Side-chain changes in a nanobody against a Bradyrhizobium antitoxin-domain protein

The target was the Antitoxin Xre/MbcA/ParS-like toxin-binding domain-containing protein from Bradyrhizobium, or possibly one domain of it: MTRNEYVRHSKEHALSLLKAGRAHEAVAWMMTNMRVSPSFRIPREIHAIGICAAAANDAAGVRAYIEGFV

The starting nanobody, numbered sequentially along its chain, was: QVQLQQSGGGLVQAGGSLRLSCAASGRTSSILLTGWFRQAPGKEREFVGGILSTGSSATYADSVRGRFTISRDDAKATVYLQMNSLKPEDTAVYYCATLTRGSGGYGSLSYDIWGQGTQVTVSS

Predicted structure:
Amino acid sequence: MTRNEYVRHSKEHALSLLKAGRAHEAVAWMMTNMRVSPSFRIPREIHAIGICAAAANDAAGVRAYIEGFV
Amino acid sequence: QVQLQQSGGGLVQAGGSLRLSCAASGRTSSILLTGWFRQAPGKEREFVGGILSTGSSATYADSVRGRFTISRDDAKATVYLQMNSLKPEDTAVYYCATLTRGSGGYGSLSYDIWGQGTQVTVSS
Repeated sequence: MTRNEYVRHSKEHALSLLKAGRAHEAVAWMMTNMRVSPSFRIPREIHAIGICAAAANDAAGVRAYIEGFV
Repeated sequence: QVQLQQSGGGLVQAGGSLRLSCAASGRTSSILLTGWFRQAPGKEREFVGGILSTGSSATYADSVRGRFTISRDDAKATVYLQMNSLKPEDTAVYYCATLTRGSGGYGSLSYDIWGQGTQVTVSS
């Protein structure tokens, strides 16, 4: 699986969790999958914003967090 | 591209308040996240807080949580940092920065556009 395919697959699953109302799981999924590859790392504050958005039931914020991964 | 213009800042007594502004222009629809950073003399730049381009959620460094608030005015393409209960330790040059959608997204790991910086000085 290429890096681009891995990121796309991870985002698709996270977005499906979000659509099902499972915002915390959507963020946890992205956090876990974006940490497993040394070729992909992001600032900790990005994950922190995702967690905060899920805790606040901010679906638009969680979507924006997920869609920023490329 | 995106340009950032900062305003606000200055000298304030401990316990006081200031509001910093970070106005974006250009391709502002490409902005994913706006962050605030600060750098005190002789210290490394540190993250203060950040806000996503949509939604209402922000995050903060522990040292400012509960005292600082980030908000966004979409009509003006402007992000604000409201600083309350200021302490001498908050004295620094404050920077706003954006991470944009470009080819990198979050994967580029760096904020790619920076404001010019504004001095905040808190006297004891």

All structures and binding effects here were computed, and only experiments could confirm them.

The first mutant carried p.Leu109Gly in CDR3, and predicted affinity improved. Leucine had rested against target Arg41 and Ile42, whereas glycine formed a backbone-to-backbone hydrogen bond with Arg41. Glycine's flexibility probably allowed this bond, outweighing the lost packing, including that of binder Tyr106 on target Ile42. This mutant became the parent sequence.

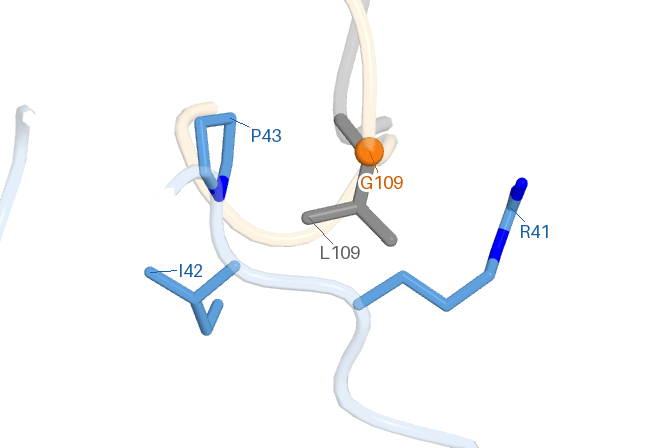
The p.Leu109Gly change, with the old side chain gray, the new residue orange, and target Arg41, Ile42 and Pro43 blue. Only one of the repeated predictions is pictured each time, with dashes for its possible hydrogen bonds; the discussion ignores those that don't recur across predictions.

Relative to the parent sequence, p.Gly107Ala made the modelled interaction neither stronger nor weaker. Glycine had grazed target Arg3 and Ile42, and alanine added only glancing contact with Arg41 and Val70. The change was set aside.

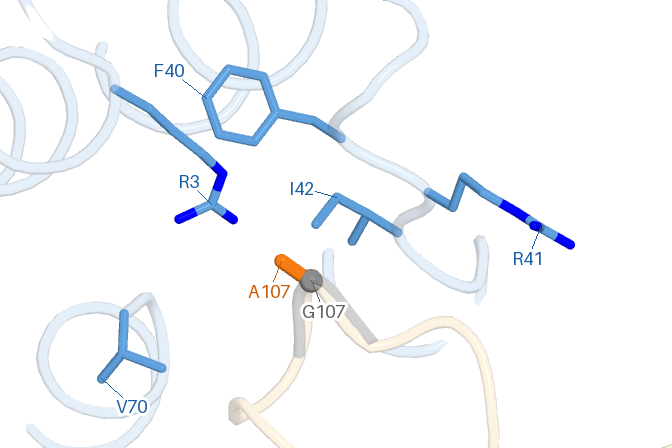
The p.Gly107Ala change near target Arg3, Arg41, Ile42 and Val70.

The model suggested that p.Thr59Ser with p.Gly109Asp left affinity far lower than before. No reliable binding pose emerged, so the cause was uncertain. Serine removed a methyl group beside target Ala48 and Ile49, while aspartate may have restricted the backbone that bonded to target Arg41. Neither was kept.

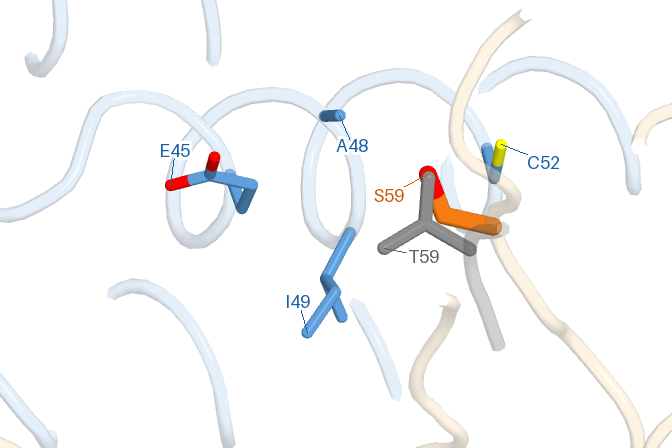
The p.Thr59Ser change near target Ala48, Ile49 and Cys52.

The predicted interaction of the mutant combining p.Thr59Val and p.Gly107Ala gained strength over the parent sequence. In CDR2, valine kept threonine's contacts with target Ala48 and Ile49 and added Cys52, plausibly suiting this nonpolar helix face. Binder Ala107 only skimmed the target. Both changes were carried forward.

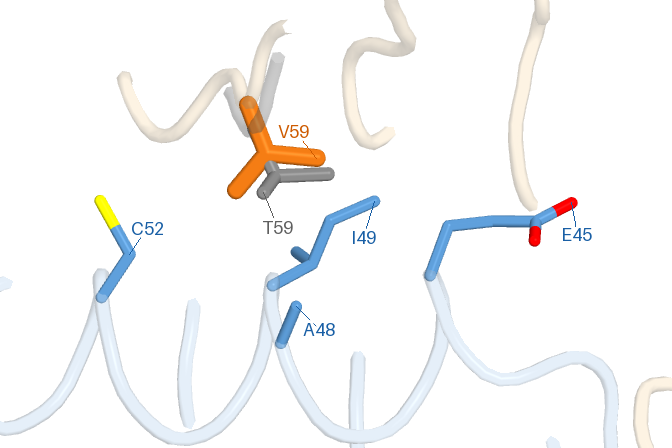
The p.Thr59Val change near target Ala48, Ile49 and Cys52.

With p.Thr54Tyr and p.Ser56Arg in CDR2, the computed grip was tighter than before. Tyrosine lay against target Ala64, which threonine had hardly reached. Arginine kept the backbone hydrogen bond to target Asp58, replaced serine's side-chain bond with a salt bridge, and bonded to the backbone of target Ala56. Binder Val59 lost touch with target Cys52. Charge pairing and added packing may both have helped, and both changes were kept.

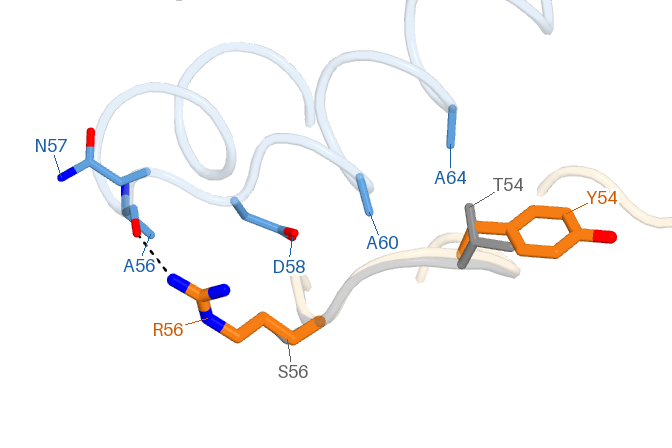
The p.Thr54Tyr and p.Ser56Arg changes with target Ala56, Asp58 and Ala64.

Next came p.Tyr106Phe with p.Tyr111Glu, and predicted affinity worsened greatly, with no dependable pose. Binder Tyr106 had nestled among target Ile46, Tyr65, Gly68 and Phe69, bonding to the Ala64 backbone through a hydroxyl that phenylalanine lacks. Binder Tyr111 had hydrogen-bonded to target Glu45, which glutamate would probably repel. The pair was dropped.

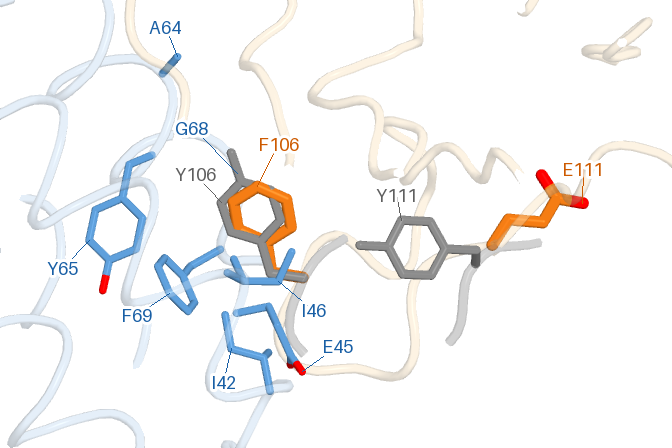
The p.Tyr106Phe and p.Tyr111Glu changes with target Glu45, Ile46, Ala64 and Tyr65.

Relative to the parent sequence, p.Leu52Arg with p.Tyr106Phe made the predicted interaction much weaker. The binder could not be placed with confidence. Its Leu52 had covered target Ile49 and Gly61, an unlikely home for a charge, but the missing tyrosine hydroxyl could also have been responsible. The parent sequence stood.

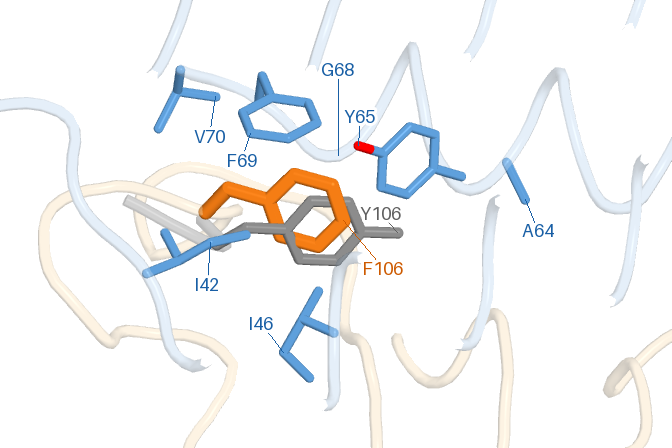
The p.Tyr106Phe change among target Ile46, Ala64, Tyr65 and Phe69.

The model suggested that p.Leu99Trp in CDR3 left affinity far lower than before. Leucine had leaned on target Ile46, while tryptophan found no stable contact, probably because its rigid ring fitted poorly. Binder Val59 regained target Cys52, but the mutant was discarded.

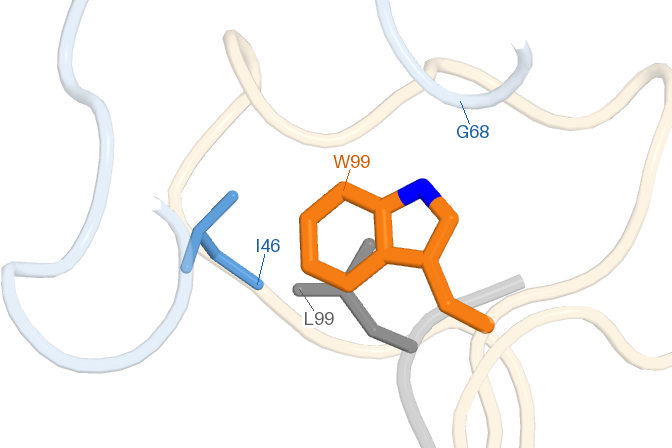
The p.Leu99Trp change near target Ile46 and Gly68.

The modelled interaction of the p.Arg101Asn and p.Gly109Gln mutant lost much strength against the parent sequence. Arginine had brushed target Glu67 and Val70, and asparagine made no lasting contact. Glutamine bonded to the backbone of target Arg41, but without glycine's backbone-to-backbone pairing. Binder Leu52 also shifted from target Gly61 to Ala64 and Tyr65, suggesting altered seating. Neither change was retained.

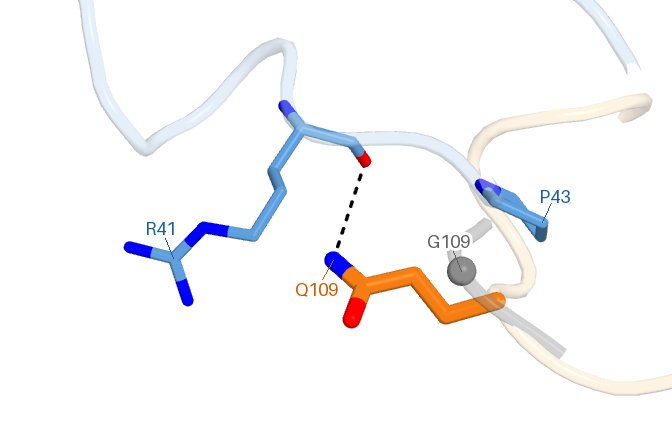
The p.Gly109Gln change near target Arg41 and Pro43.

The p.Leu33Phe mutant's predicted grip was tighter than before. In CDR1, leucine had contacted target Ile49, whereas phenylalanine spanned Glu45, Ile46 and Ile49, apparently covering the helix face more fully. Binder Leu52 also gained target Ala64, and binder Tyr54 gained target Ala60 and Arg63. This became the parent sequence.

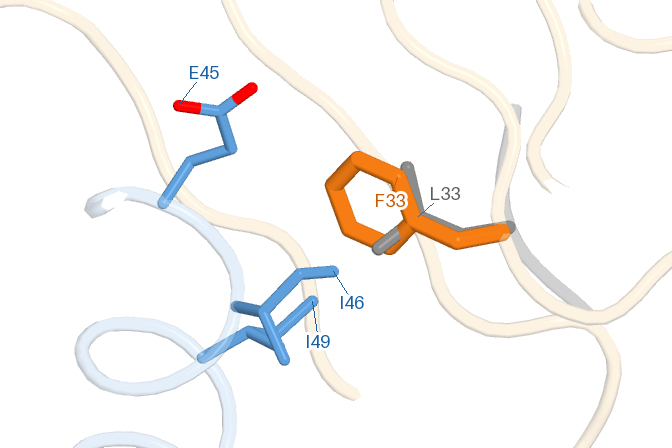
The p.Leu33Phe change with target Glu45, Ile46 and Ile49.

The next mutant combined p.Gly55Asp and p.Tyr111Phe, and computed affinity worsened sharply, leaving no trustworthy pose. Binder Gly55 had sat near target Asp58, where another acid might be repelled, and phenylalanine lacked the hydroxyl that bonded to target Glu45. Either could have mattered, and both were dropped.

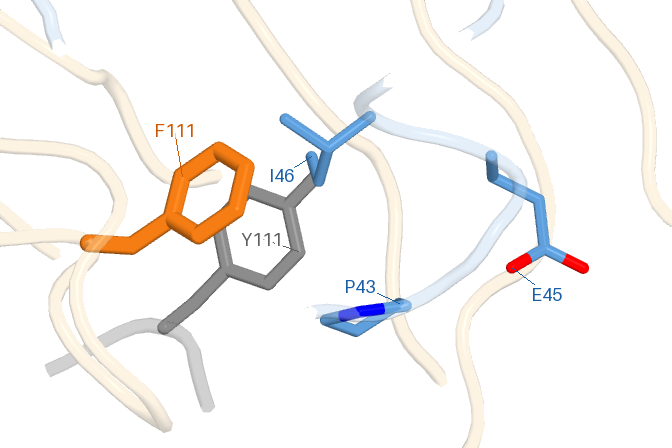
The p.Tyr111Phe change near target Pro43, Glu45 and Ile46.

Relative to the parent sequence, p.Tyr54Arg with p.Ser57Thr made the predicted interaction neither stronger nor weaker. Arginine gave up tyrosine's packing on target Ala60, Arg63 and Ala64 and its hydrogen bond to Glu67. Threonine kept serine's contact with target Ala53 and bonds to Asp58, and added Cys52. Loss and gain may have cancelled, and the parent sequence stayed.

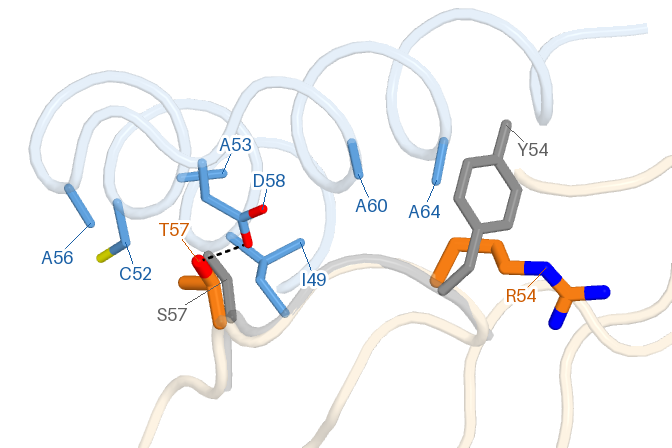
The p.Tyr54Arg and p.Ser57Thr changes with target Cys52, Asp58, Ala60 and Ala64.

The model suggested that p.Ser57Phe left affinity far lower than before. Phenylalanine lay against target Cys52 and Ala53 but lost the side-chain and backbone hydrogen bonds to Asp58, while binder Leu52 and Tyr54 lost some packing. The site seemed to need a small hydroxyl-bearing residue, so serine remained.

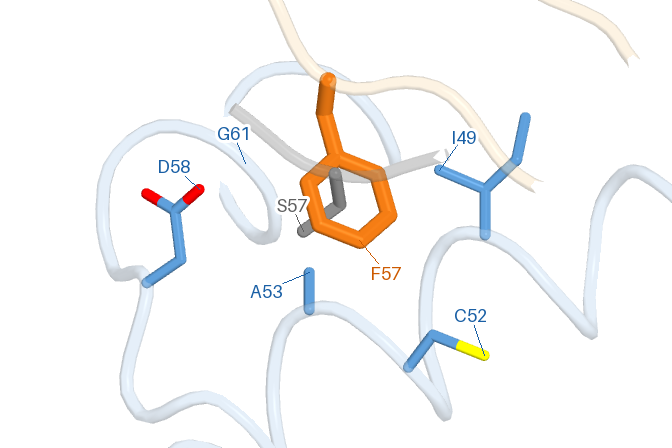
The p.Ser57Phe change near target Cys52, Ala53 and Asp58.

The computed interaction of the p.Arg56Lys mutant kept about the strength of the parent sequence. Lysine retained the packing and backbone bond to target Asp58, but not the salt bridge or the bond to target Ala56, while binder Ala107 settled against target Ile42. The salt bridge therefore appeared dispensable, although arginine was kept.

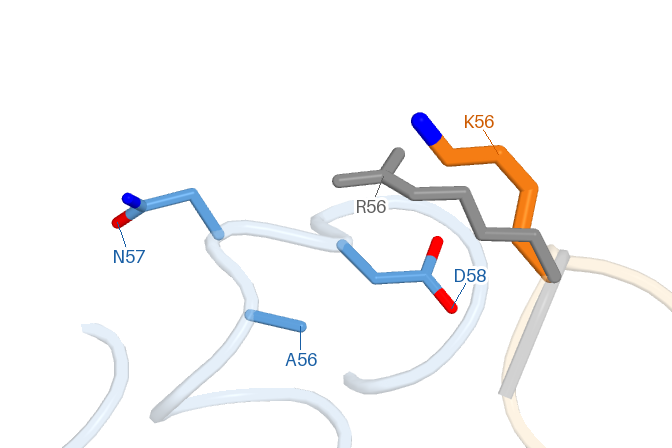
The p.Arg56Lys change near target Ala56, Asn57 and Asp58.

With the reversions p.Ala107Gly and p.Gly109Leu, the predicted grip was looser than before. Glycine lost most of alanine's faint contacts, and leucine rested on target Arg41 without the backbone hydrogen bond. The earlier single changes pointed to binder position 109 as the likelier cause. Neither reversion was adopted.

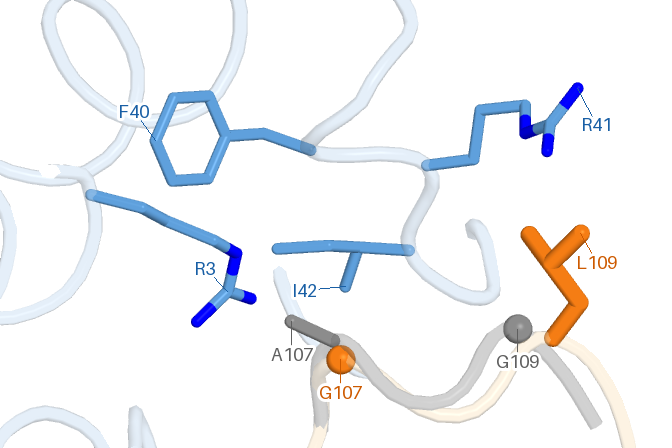
The p.Ala107Gly and p.Gly109Leu changes with target Arg3, Phe40, Arg41 and Ile42.

Then came p.Leu32Ile with p.Gly109Leu, and predicted affinity worsened. Isoleucine in CDR1 touched target Gly68 just as leucine had. The backbone bond to target Arg41 again disappeared, probably costing more than binder Tyr106 gained from new contacts with target Ile42 and the Tyr65 backbone. The mutant was set aside.

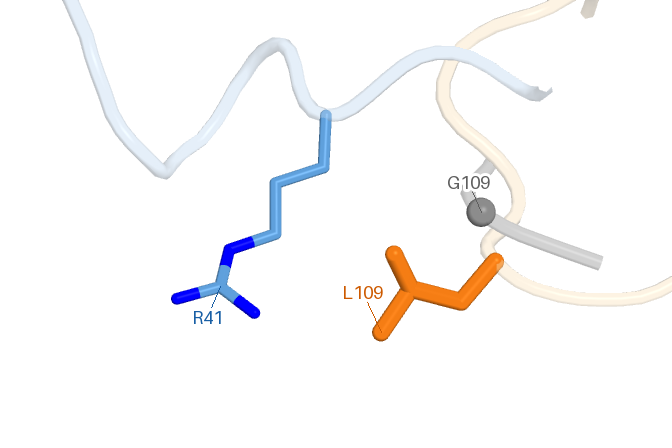
The p.Gly109Leu change beside target Arg41.

Relative to the parent sequence, p.Leu99Gly made the modelled interaction much weaker. Leucine's contact with target Ile46 vanished, binder Phe33 lost target Glu45 and Ile49, and binder Leu52 lost target Gly61, although binder Tyr106 gained contacts. Since tryptophan had also fared badly, leucine's intermediate size apparently suited this space, and it was retained.

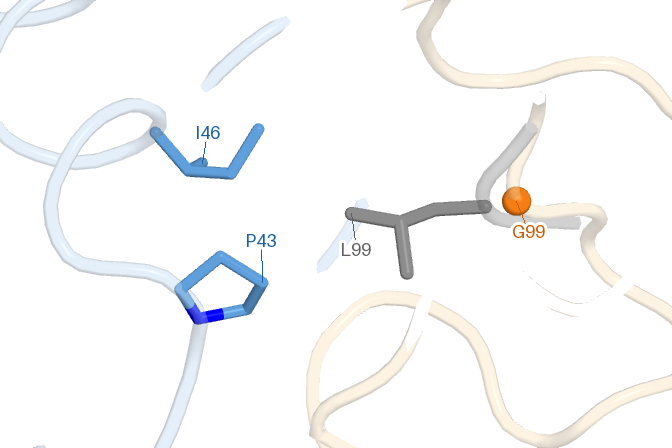
The p.Leu99Gly change near target Pro43 and Ile46.

The model suggested that p.Val59Thr left affinity about where it was. In this parent sequence valine touched target Ala48, Ile49 and Cys52, while threonine reached only Ile49, so the contacts did not explain the tie. Valine stayed, but its earlier gain alongside p.Gly107Ala could not be assigned to either change alone.

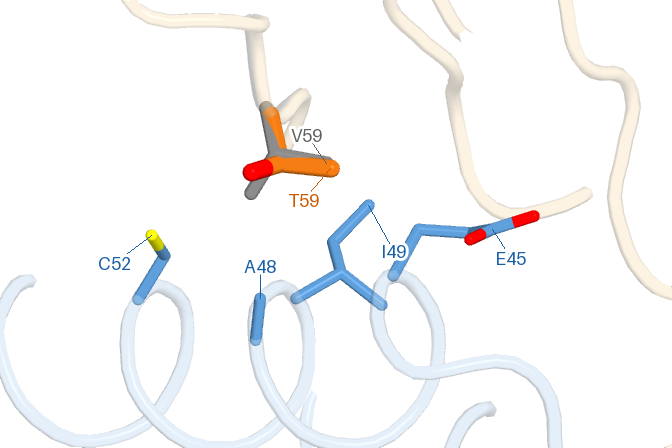
The p.Val59Thr change near target Ala48, Ile49 and Cys52.

The best design, predicted to bind far better than the start, carried p.Leu33Phe, p.Thr54Tyr, p.Ser56Arg, p.Thr59Val, p.Gly107Ala and p.Leu109Gly: QVQLQQSGGGLVQAGGSLRLSCAASGRTSSILFTGWFRQAPGKEREFVGGILSYGRSAVYADSVRGRFTISRDDAKATVYLQMNSLKPEDTAVYYCATLTRGSGGYASGSYDIWGQGTQVTVSS

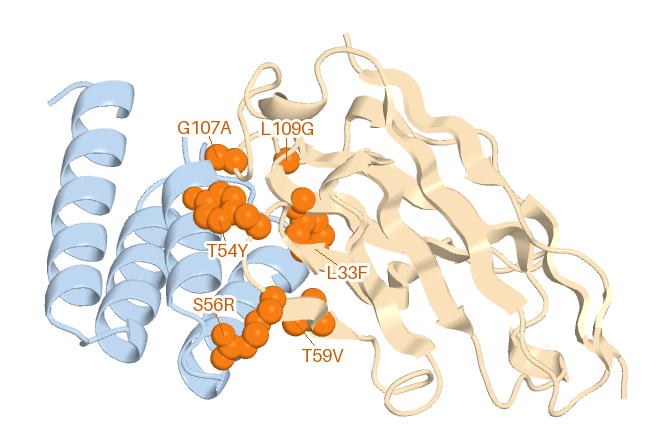
The final complex, with the target pale blue, the binder pale orange and side chains that differ from the start as orange spheres.

Overall, the predictions favored well-fitted nonpolar cover for target Ile46 and Ile49, from binder Phe33 and Leu99 alongside Leu52 and Tyr106. Around that patch they favored hydrogen bonds: glycine at binder position 109 for the backbone of target Arg41, and serine or perhaps threonine at binder position 57 for target Asp58. They also supported keeping binder Tyr106 and Tyr111, whose hydroxyls reached the target's Ala64 backbone and Glu45, although these tyrosines and Leu52 were changed only in double mutants.

Binder position 56 tolerated arginine or lysine, 59 valine or threonine, and 107 glycine or alanine. The predictions disfavored a bulky ring at 57, a much larger or smaller residue at 99, and leucine at 109. Less certainly, they argued against other side chains at 109, a charge facing target Ile49, and acids beside target Glu45 or Asp58.